A loop phenylalanine, flanked by acidic residues and a stretch of helix, is the landmark of this site on a bacterial SagB-type dehydrogenase domain-containing protein.

Target sequence: MYPLQLYLVVGTVQDLTPGVYGYHPDRHHLVLIQRSDRRNLLASAAFGQDWLANAAAIVVFAADYNRTTRKYGESGKRYVHMKAGHAGQNLFLQAGALDLITVIVGDFDDEEIANVLGLPVQEQSLILMPIGRKQ

Starting nanobody (VHH): QVQLVESGGGLVQAGGSLRLSCAASGFTFGIPYARWYRQAPGKEREWVAAITEDGGSTYYADSVKGRFTISRDNAKNTVYLQMNSLKPEDTAVYYCNVVKKLGIGDFEKYWGQGTQVTVSA

The predicted pose of the binder on its target:
Amino acid sequence: MYPLQLYLVVGTVQDLTPGVYGYHPDRHHLVLIQRSDRRNLLASAAFGQDWLANAAAIVVFAADYNRTTRKYGESGKRYVHMKAGHAGQNLFLQAGALDLITVIVGDFDDEEIANVLGLPVQEQSLILMPIGRKQ
Amino acid sequence: QVQLVESGGGLVQAGGSLRLSCAASGFTFGIPYARWYRQAPGKEREWVAAITEDGGSTYYADSVKGRFTISRDNAKNTVYLQMNSLKPEDTAVYYCNVVKKLGIGDFEKYWGQGTQVTVSA
């Protein structure tokens, strides 16, 4: 049971066109969803978080609660939130191992984030993690 | 209790300028995070610009970057949108939006009634 869906908001990554990508784990693919650099929109949706506007890329953890609430009912939402926390911490540790920096951003306007990413109606963003080099 | 009143809209020819104001009342510690949106007839509302509570950061939609400037005057409890080099495509009702944060992930959004901007060719 995989309640989480990953998206990547790309700004300045070599050989990768700026845009919003969905991650498909079965084939280890990124699929372009939106063509433009959406980091400023994301920063605005997160109440003025400069890190989002200036990061090379932002990893977004979203969830489809139906995958979990069908099995666990309302407790499924708590389970999804714990899974998102675990995934964010793992990314934080991996970024450190690669000599990159990131932070967990969980304070944002959910409706605006969904609009920026073009999320399906059943998905909600839980965590944004801007990725960049130390400076 | 919170009120947002936009003003400064009107009819202007392409290439012209307008300055919109959003006067705010009902906030204890000044205007919090503020944004401008616009909505043209038959289209969805779109984000235009944002300014942080302390004015330290501003953000703009690509369609207005370099032409519009968001600013604030805390003494007057007012947020501004200076619109230069206006185009017919900028024709819309412009809305002031303010976000009062109550905690992490907990917030209230307030909207003004809007002010019409019409840019003639």
């Amino acid at each position: 049971m995989y309640p989480l869906q990953l998206y990547l908001v790309v700004g300045t990554v070599q050989d990768l066109t700026p845009g919003v990508y969905g991650y498909h784990p079965d084939r280890h693919h990124l699929v372009l969803i939106q063509r433009s650099d959406r980091r400023n929109l994301l920063a605005s949706a997160a109440f003025g978080q400069d890190w989002l506007a200036n990061a090379a890329a932002i990893v977004v953890f979203a969830a489809d609660y139906n995958r979990t609430t069908r099995k666990y009912g309302e407790s499924g939402k708590r389970y999804v939130h714990m899974k998102a926390g675990h995934a964010g911490q793992n990314l934080f540790l991996q970024a450190g191992a690669l000599d990159l920096i990131t932070v967990i951003v969980g304070d944002f306007d959910d409706e605006e984030i969904a609009n920026v990413l073009g999320l399906p109606v059943q998905e909600q963003s839980l965590i944004l993690m801007p990725i960049g080099r130390k400076q | 209790q919170v009120q947002l009143v936009e003003s400064g809209g009107g009819l202007v020819q392409a290439g012209g300028s307008l300055r919109l104001s959003c006067a705010a009342s009902g906030f204890t510690f000044g205007i919090p995070y503020a944004r401008w949106y616009r909505q043209a007839p038959g289209k969805e509302r779109e984000w235009v610009a944002a300014i942080t509570e302390d004015g330290g950061s501003t953000y703009y939609a690509d369609s207005v970057k370099g032409r519009f400037t968001i600013s604030r005057d805390n003494a007057k409890n007012t947020v501004y949108l200076q619109m230069n080099s206006l185009k017919p495509e900028d024709t819309a009702v412009y809305y002031c939006n303010v976000v009062k944060k109550l905690g992490i992930g907990d917030f209230e959004k307030y909207w003004g009634q809007g002010t019409q901007v019409t840019v003639s060719a």

All structures and binding outcomes here are computational estimates, and none has been measured. Numbering runs sequentially along each chain, without an antibody scheme.

Initially, the binder's CDR3 surrounds target Phe47 with Val99, Lys101 and Phe107. Binder Tyr33, Trp47 and Tyr59 cover the region around target Ser44 and Gly48, while binder Arg35, Lys101 and Lys109 form salt bridges. Each variant is compared with the parent sequence, meaning the best design so far.

## Variant 1

Q: What does F107H, in CDR3, do?

A: It is predicted to stabilize the complex. Binder Phe107 lies against target Phe47 and Asp109. Histidine keeps the Phe47 contact and trades the other for a hydrogen bond to target Asp107, although binder Thr52 slips away from target Gly48. A compact polar ring probably suits this boundary between aromatic and acidic groups. F107H is carried forward.

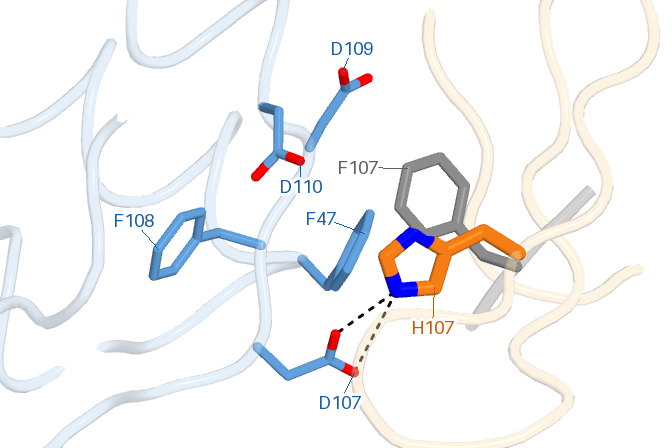
F107H, with the old side chain gray, the new one orange, and target residues including Phe47 and Asp107 blue. Each close-up shows one of several predicted models, with close polar atoms joined by dashes; the description keeps to bonds found in a majority of the models.

## Variant 2

Q: How does A50Y/Y59W, enlarging two CDR2 residues, fare?

A: It is far inferior by the score. Binder Ala50 only grazes target Ser44, whereas tyrosine there rests on Gly48. Binder Trp59 loses the tyrosine's hydrogen bonds to target Gly48 and Asp50, and binder Tyr33 parts from target Ser44. The combined bulk may disrupt this polar network, and the parent sequence stays.

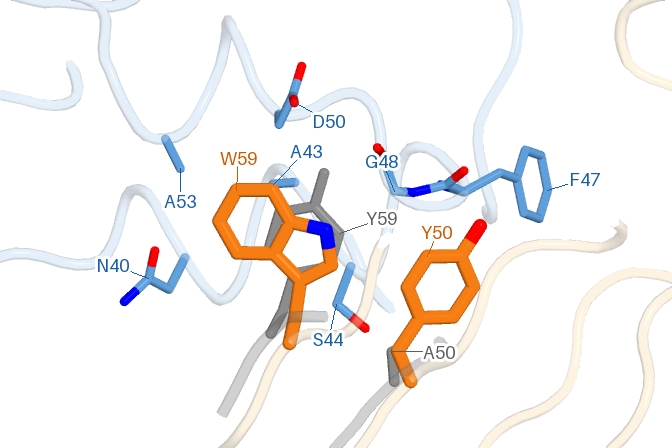
A50Y/Y59W near target Ser44, Gly48 and Asp50.

## Variant 3

Q: What follows from Y33K/Y59F/K101E, one mutation in each CDR?

A: The set is expected to hurt greatly and is dropped. No reliable pose emerges, so the new contacts are unknown. Plausible causes include removing both tyrosines' hydrogen-bonding hydroxyls and placing an acid where binder Lys101 pairs with target Asp107.

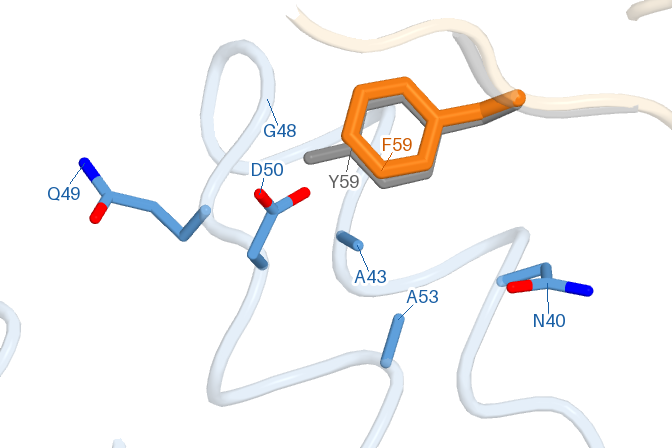
Y59F, laid onto the parent's pose, near target Gly48 and Asp50.

## Variant 4

Q: How does Y33Q/K101W/H107Y, spanning CDR1 and CDR3, compare?

A: By the score it is much inferior, and it is discarded. This variant cannot be placed on the target with confidence. It removes the binder side chains that hydrogen-bond to target Ser44 and pair with target Asp107, which may explain the result, but no single mutation can be blamed.

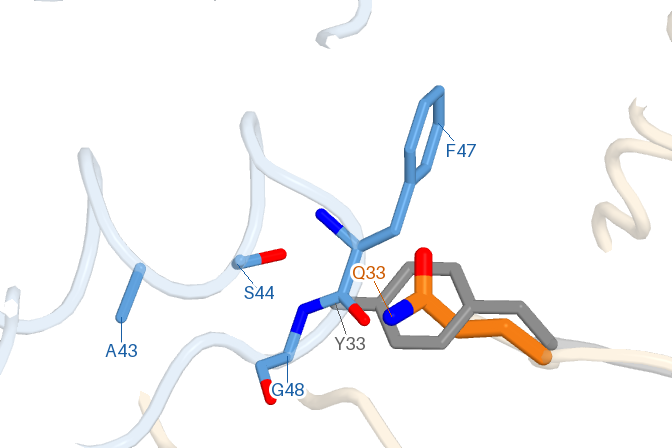
Y33Q, overlaid on the parent's pose, beside target Ser44, Phe47 and Gly48.

## Variant 5

Q: What about Y33H/G105H/H107T, in the same loops?

A: It is predicted to destabilize the complex. Binder His33 keeps a hydrogen bond to the target's Ser44 backbone but loses those to the Ser44 side chain and Gly48 backbone. Binder Thr107 touches target Phe47 without bonding to Asp107. Binder His105 exchanges glycine's bond to target Asp107 for bonds to Gly106 and Asp110, apparently too little compensation. The parent sequence stands.

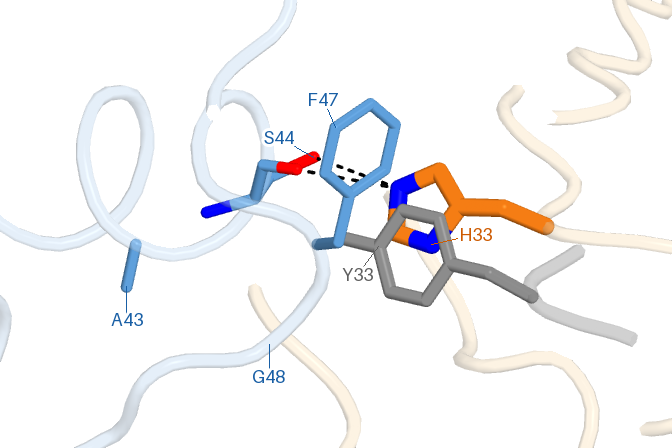
Y33H beside target Ser44, Phe47 and Gly48.

## Variant 6

Q: What does the CDR2 mutation Y59W do alone?

A: It is expected to hurt and is not kept. Tryptophan still lies against target Ala43, Gly48 and Asp50, but makes none of tyrosine's hydrogen bonds. Binder Tyr33 also loses its bond to the target's Ser44 side chain. Aromatic packing alone seems insufficient here.

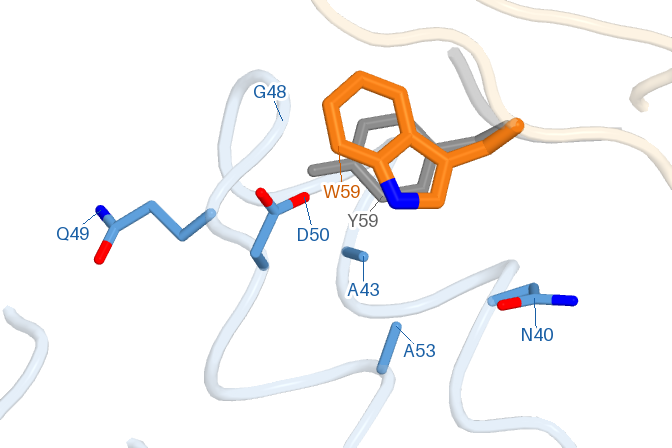
Y59W with target Ala43, Gly48 and Asp50.

## Variant 7

Q: How does I104T/G105A, within CDR3, turn out?

A: The pair is inferior by the score. Binder Ile104 rests on target Asp107, whereas threonine finds no lasting contact, and binder Ala105 loses glycine's backbone hydrogen bond to that aspartate. The loop probably sits less snugly, and both mutations are left behind.

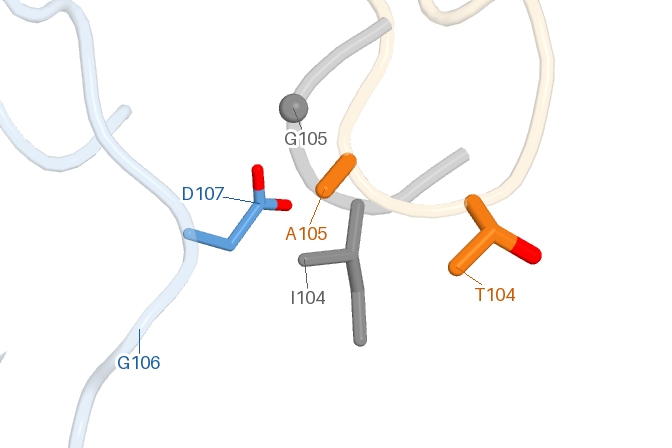
I104T/G105A near target Gly106 and Asp107.

## Variant 8

Q: What is the effect of S57N/K101R/I104P, across CDR2 and CDR3?

A: Together these are expected to help. Binder Asn57 packs against target Asp50 in place of serine's hydrogen bond. Binder Arg101 preserves the contact with target Phe47 and the salt bridge to Asp107, which binder Pro104 touches as isoleucine does. Binder Gly105 loses its backbone bond, so the contacts do not explain the gain, though proline might stiffen the loop favorably. All three join the parent sequence.

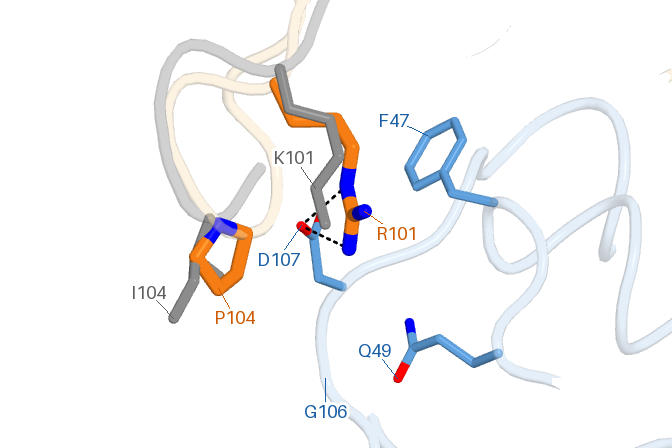
K101R/I104P beside target Phe47, Gly106 and Asp107.

## Variant 9

Q: Where does G55R/H107W, also in CDR2 and CDR3, land?

A: It is predicted to destabilize the complex severely and is set aside. Binder position 55 has no persistent target contact before or after. Binder Trp107 spreads over target Phe47, Phe108 and Asp109 but forfeits the hydrogen bond to Asp107, which also loses contact with binder Pro104. Those losses may outweigh the extra packing.

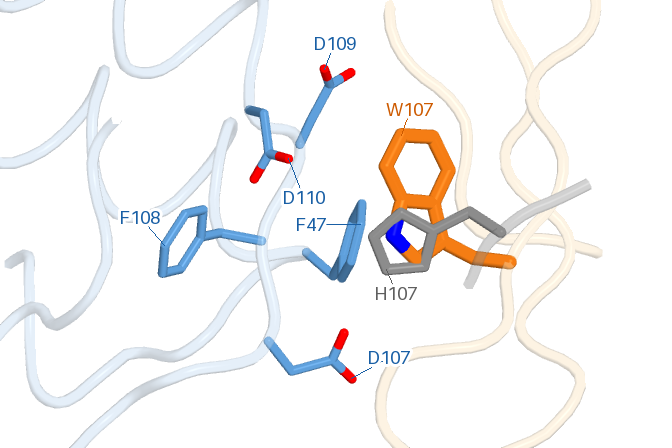
H107W among target Phe47, Asp107, Phe108 and Asp109.

## Variant 10

Q: What happens when D106N removes a CDR3 charge?

A: The score is essentially unchanged. Neither aspartate nor asparagine at binder position 106 steadily engages the target, which probably explains the indifference. The parent sequence is retained.

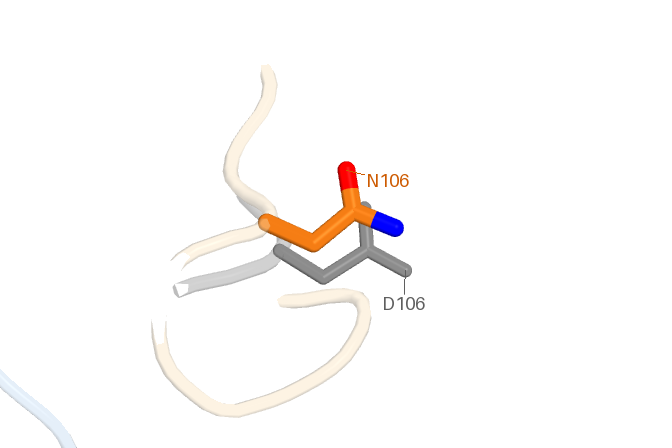
D106N, with no target residue near enough to draw.

## Variant 11

Q: How does H107W, in CDR3, perform by itself?

A: It is expected to hurt greatly and is rejected. Tryptophan again adds contacts with target Phe108 and Asp109, while target Asp107 loses both the histidine's hydrogen bond and its contact with binder Pro104. This mutation alone suffices for a large penalty, perhaps because the bigger ring displaces the loop.

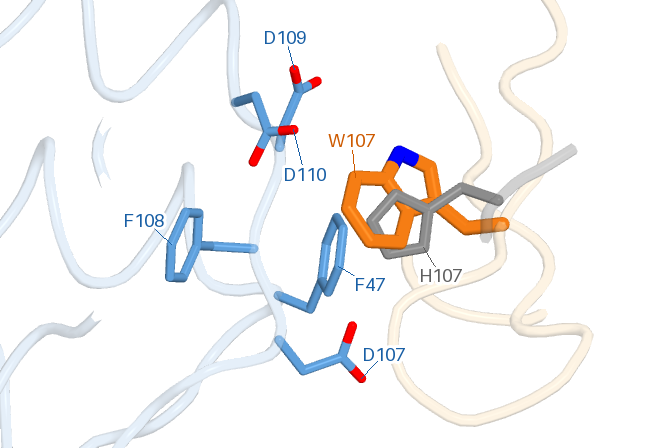
H107W beside target Phe47, Asp107 and Asp109.

## Variant 12

Q: What comes of adding two CDR3 tyrosines with L102Y/K109Y?

A: This variant is superior by the score. Binder position 102 makes no steady target contact with either side chain. Binder Tyr109 lies against target Asp109, replacing lysine's salt bridge. The ring may offer more than that ion pair, although an indirect effect of Tyr102 is possible. Both are carried forward.

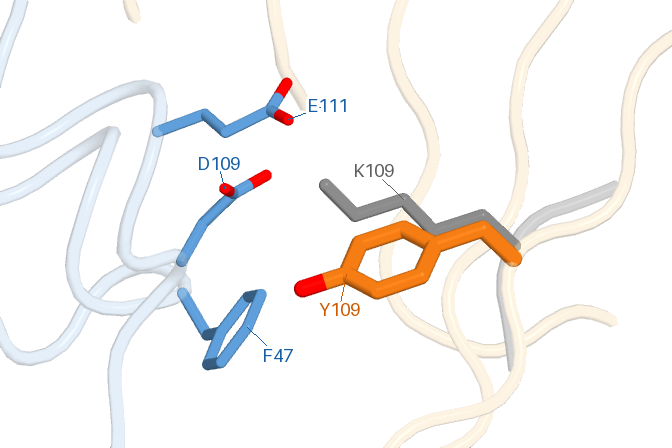
K109Y near target Phe47, Asp109 and Glu111.

## Variant 13

Q: How do the charge changes T52R/R101D, in CDR2 and CDR3, play out?

A: They are predicted to destabilize the complex strongly and are not adopted. Binder Arg52 gains a hydrogen bond to the backbone of target Gly48, a residue threonine scarcely reaches. Binder Asp101 still touches target Phe47, but replaces the salt bridge to Asp107 with a close like charge. Repulsion is the likely culprit.

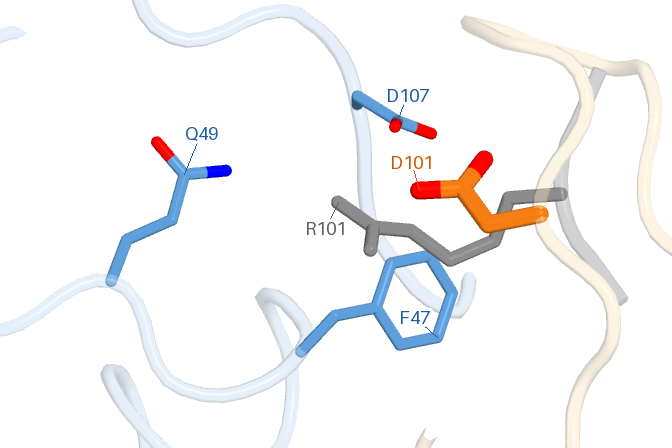
R101D beside target Phe47 and Asp107.

## Variant 14

Q: What do the aliphatic CDR3 mutations P104L/H107I bring?

A: The result is far inferior by the score. Binder Pro104 sits against target Gly106 and Asp107, and leucine holds neither. Binder Ile107 retains target Phe47 but lacks histidine's hydrogen bond to Asp107. Losing hold of this target loop probably accounts for the decline, and the parent sequence remains.

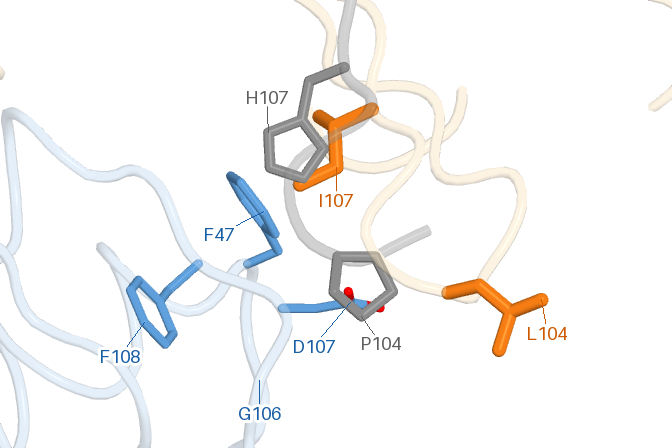
P104L/H107I with target Phe47, Gly106 and Asp107.

## Variant 15

Q: What does N57I do in CDR2?

A: It is expected to make little difference. Isoleucine rests against target Asp50 as asparagine does, suggesting that this contact does not require a polar group. Binder Asn57 stays.

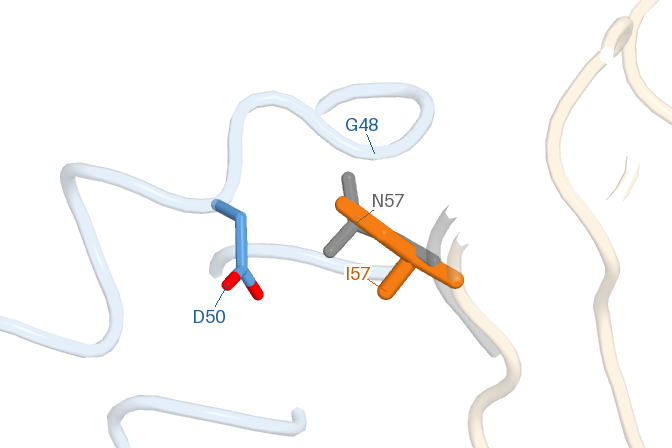
N57I near target Gly48 and Asp50.

## The best design and its lessons

The best design carries S57N/K101R/L102Y/I104P/F107H/K109Y. It is far superior to the start by the score, and its interface is predicted with confidence.

Final sequence: QVQLVESGGGLVQAGGSLRLSCAASGFTFGIPYARWYRQAPGKEREWVAAITEDGGNTYYADSVKGRFTISRDNAKNTVYLQMNSLKPEDTAVYYCNVVKRYGPGDHEYYWGQGTQVTVSA

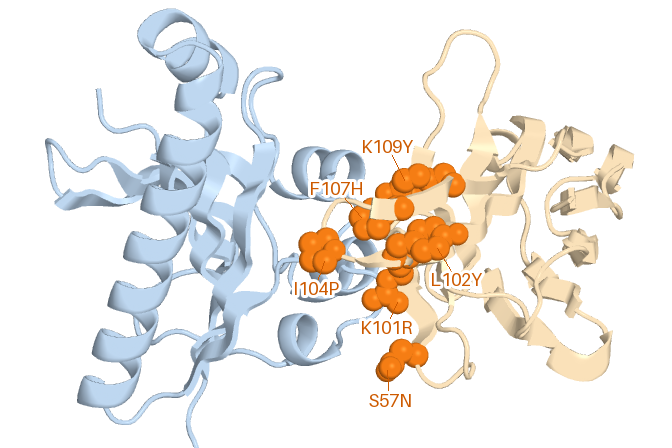
The final complex, with the target pale blue, the binder pale orange and side chains that differ from the start as orange spheres.

Around target Phe47 and Asp107, the predictions favor side chains that touch the ring while pairing with the acid: a compact histidine at binder position 107 and a long, positive residue at 101. Binder Val99, Pro104 and Tyr109 add packing, though the last two are tested only alongside other mutations.

Along target Ser44, Gly48 and Asp50, the predictions favor tyrosines that both pack and hydrogen-bond, at binder position 59 and, less directly shown, 33. Binder Arg35, Tyr37 and Trp47 contact target Asp109, Glu112 and Ser44 respectively but are never varied, while binder positions 57 and 106 appear tolerant.

On the binder, the predictions argue against tryptophan at 59 or 107 and, from combined mutations, against an acid at 101, replacing Tyr33, or changes at 104 that give up contact with target Asp107.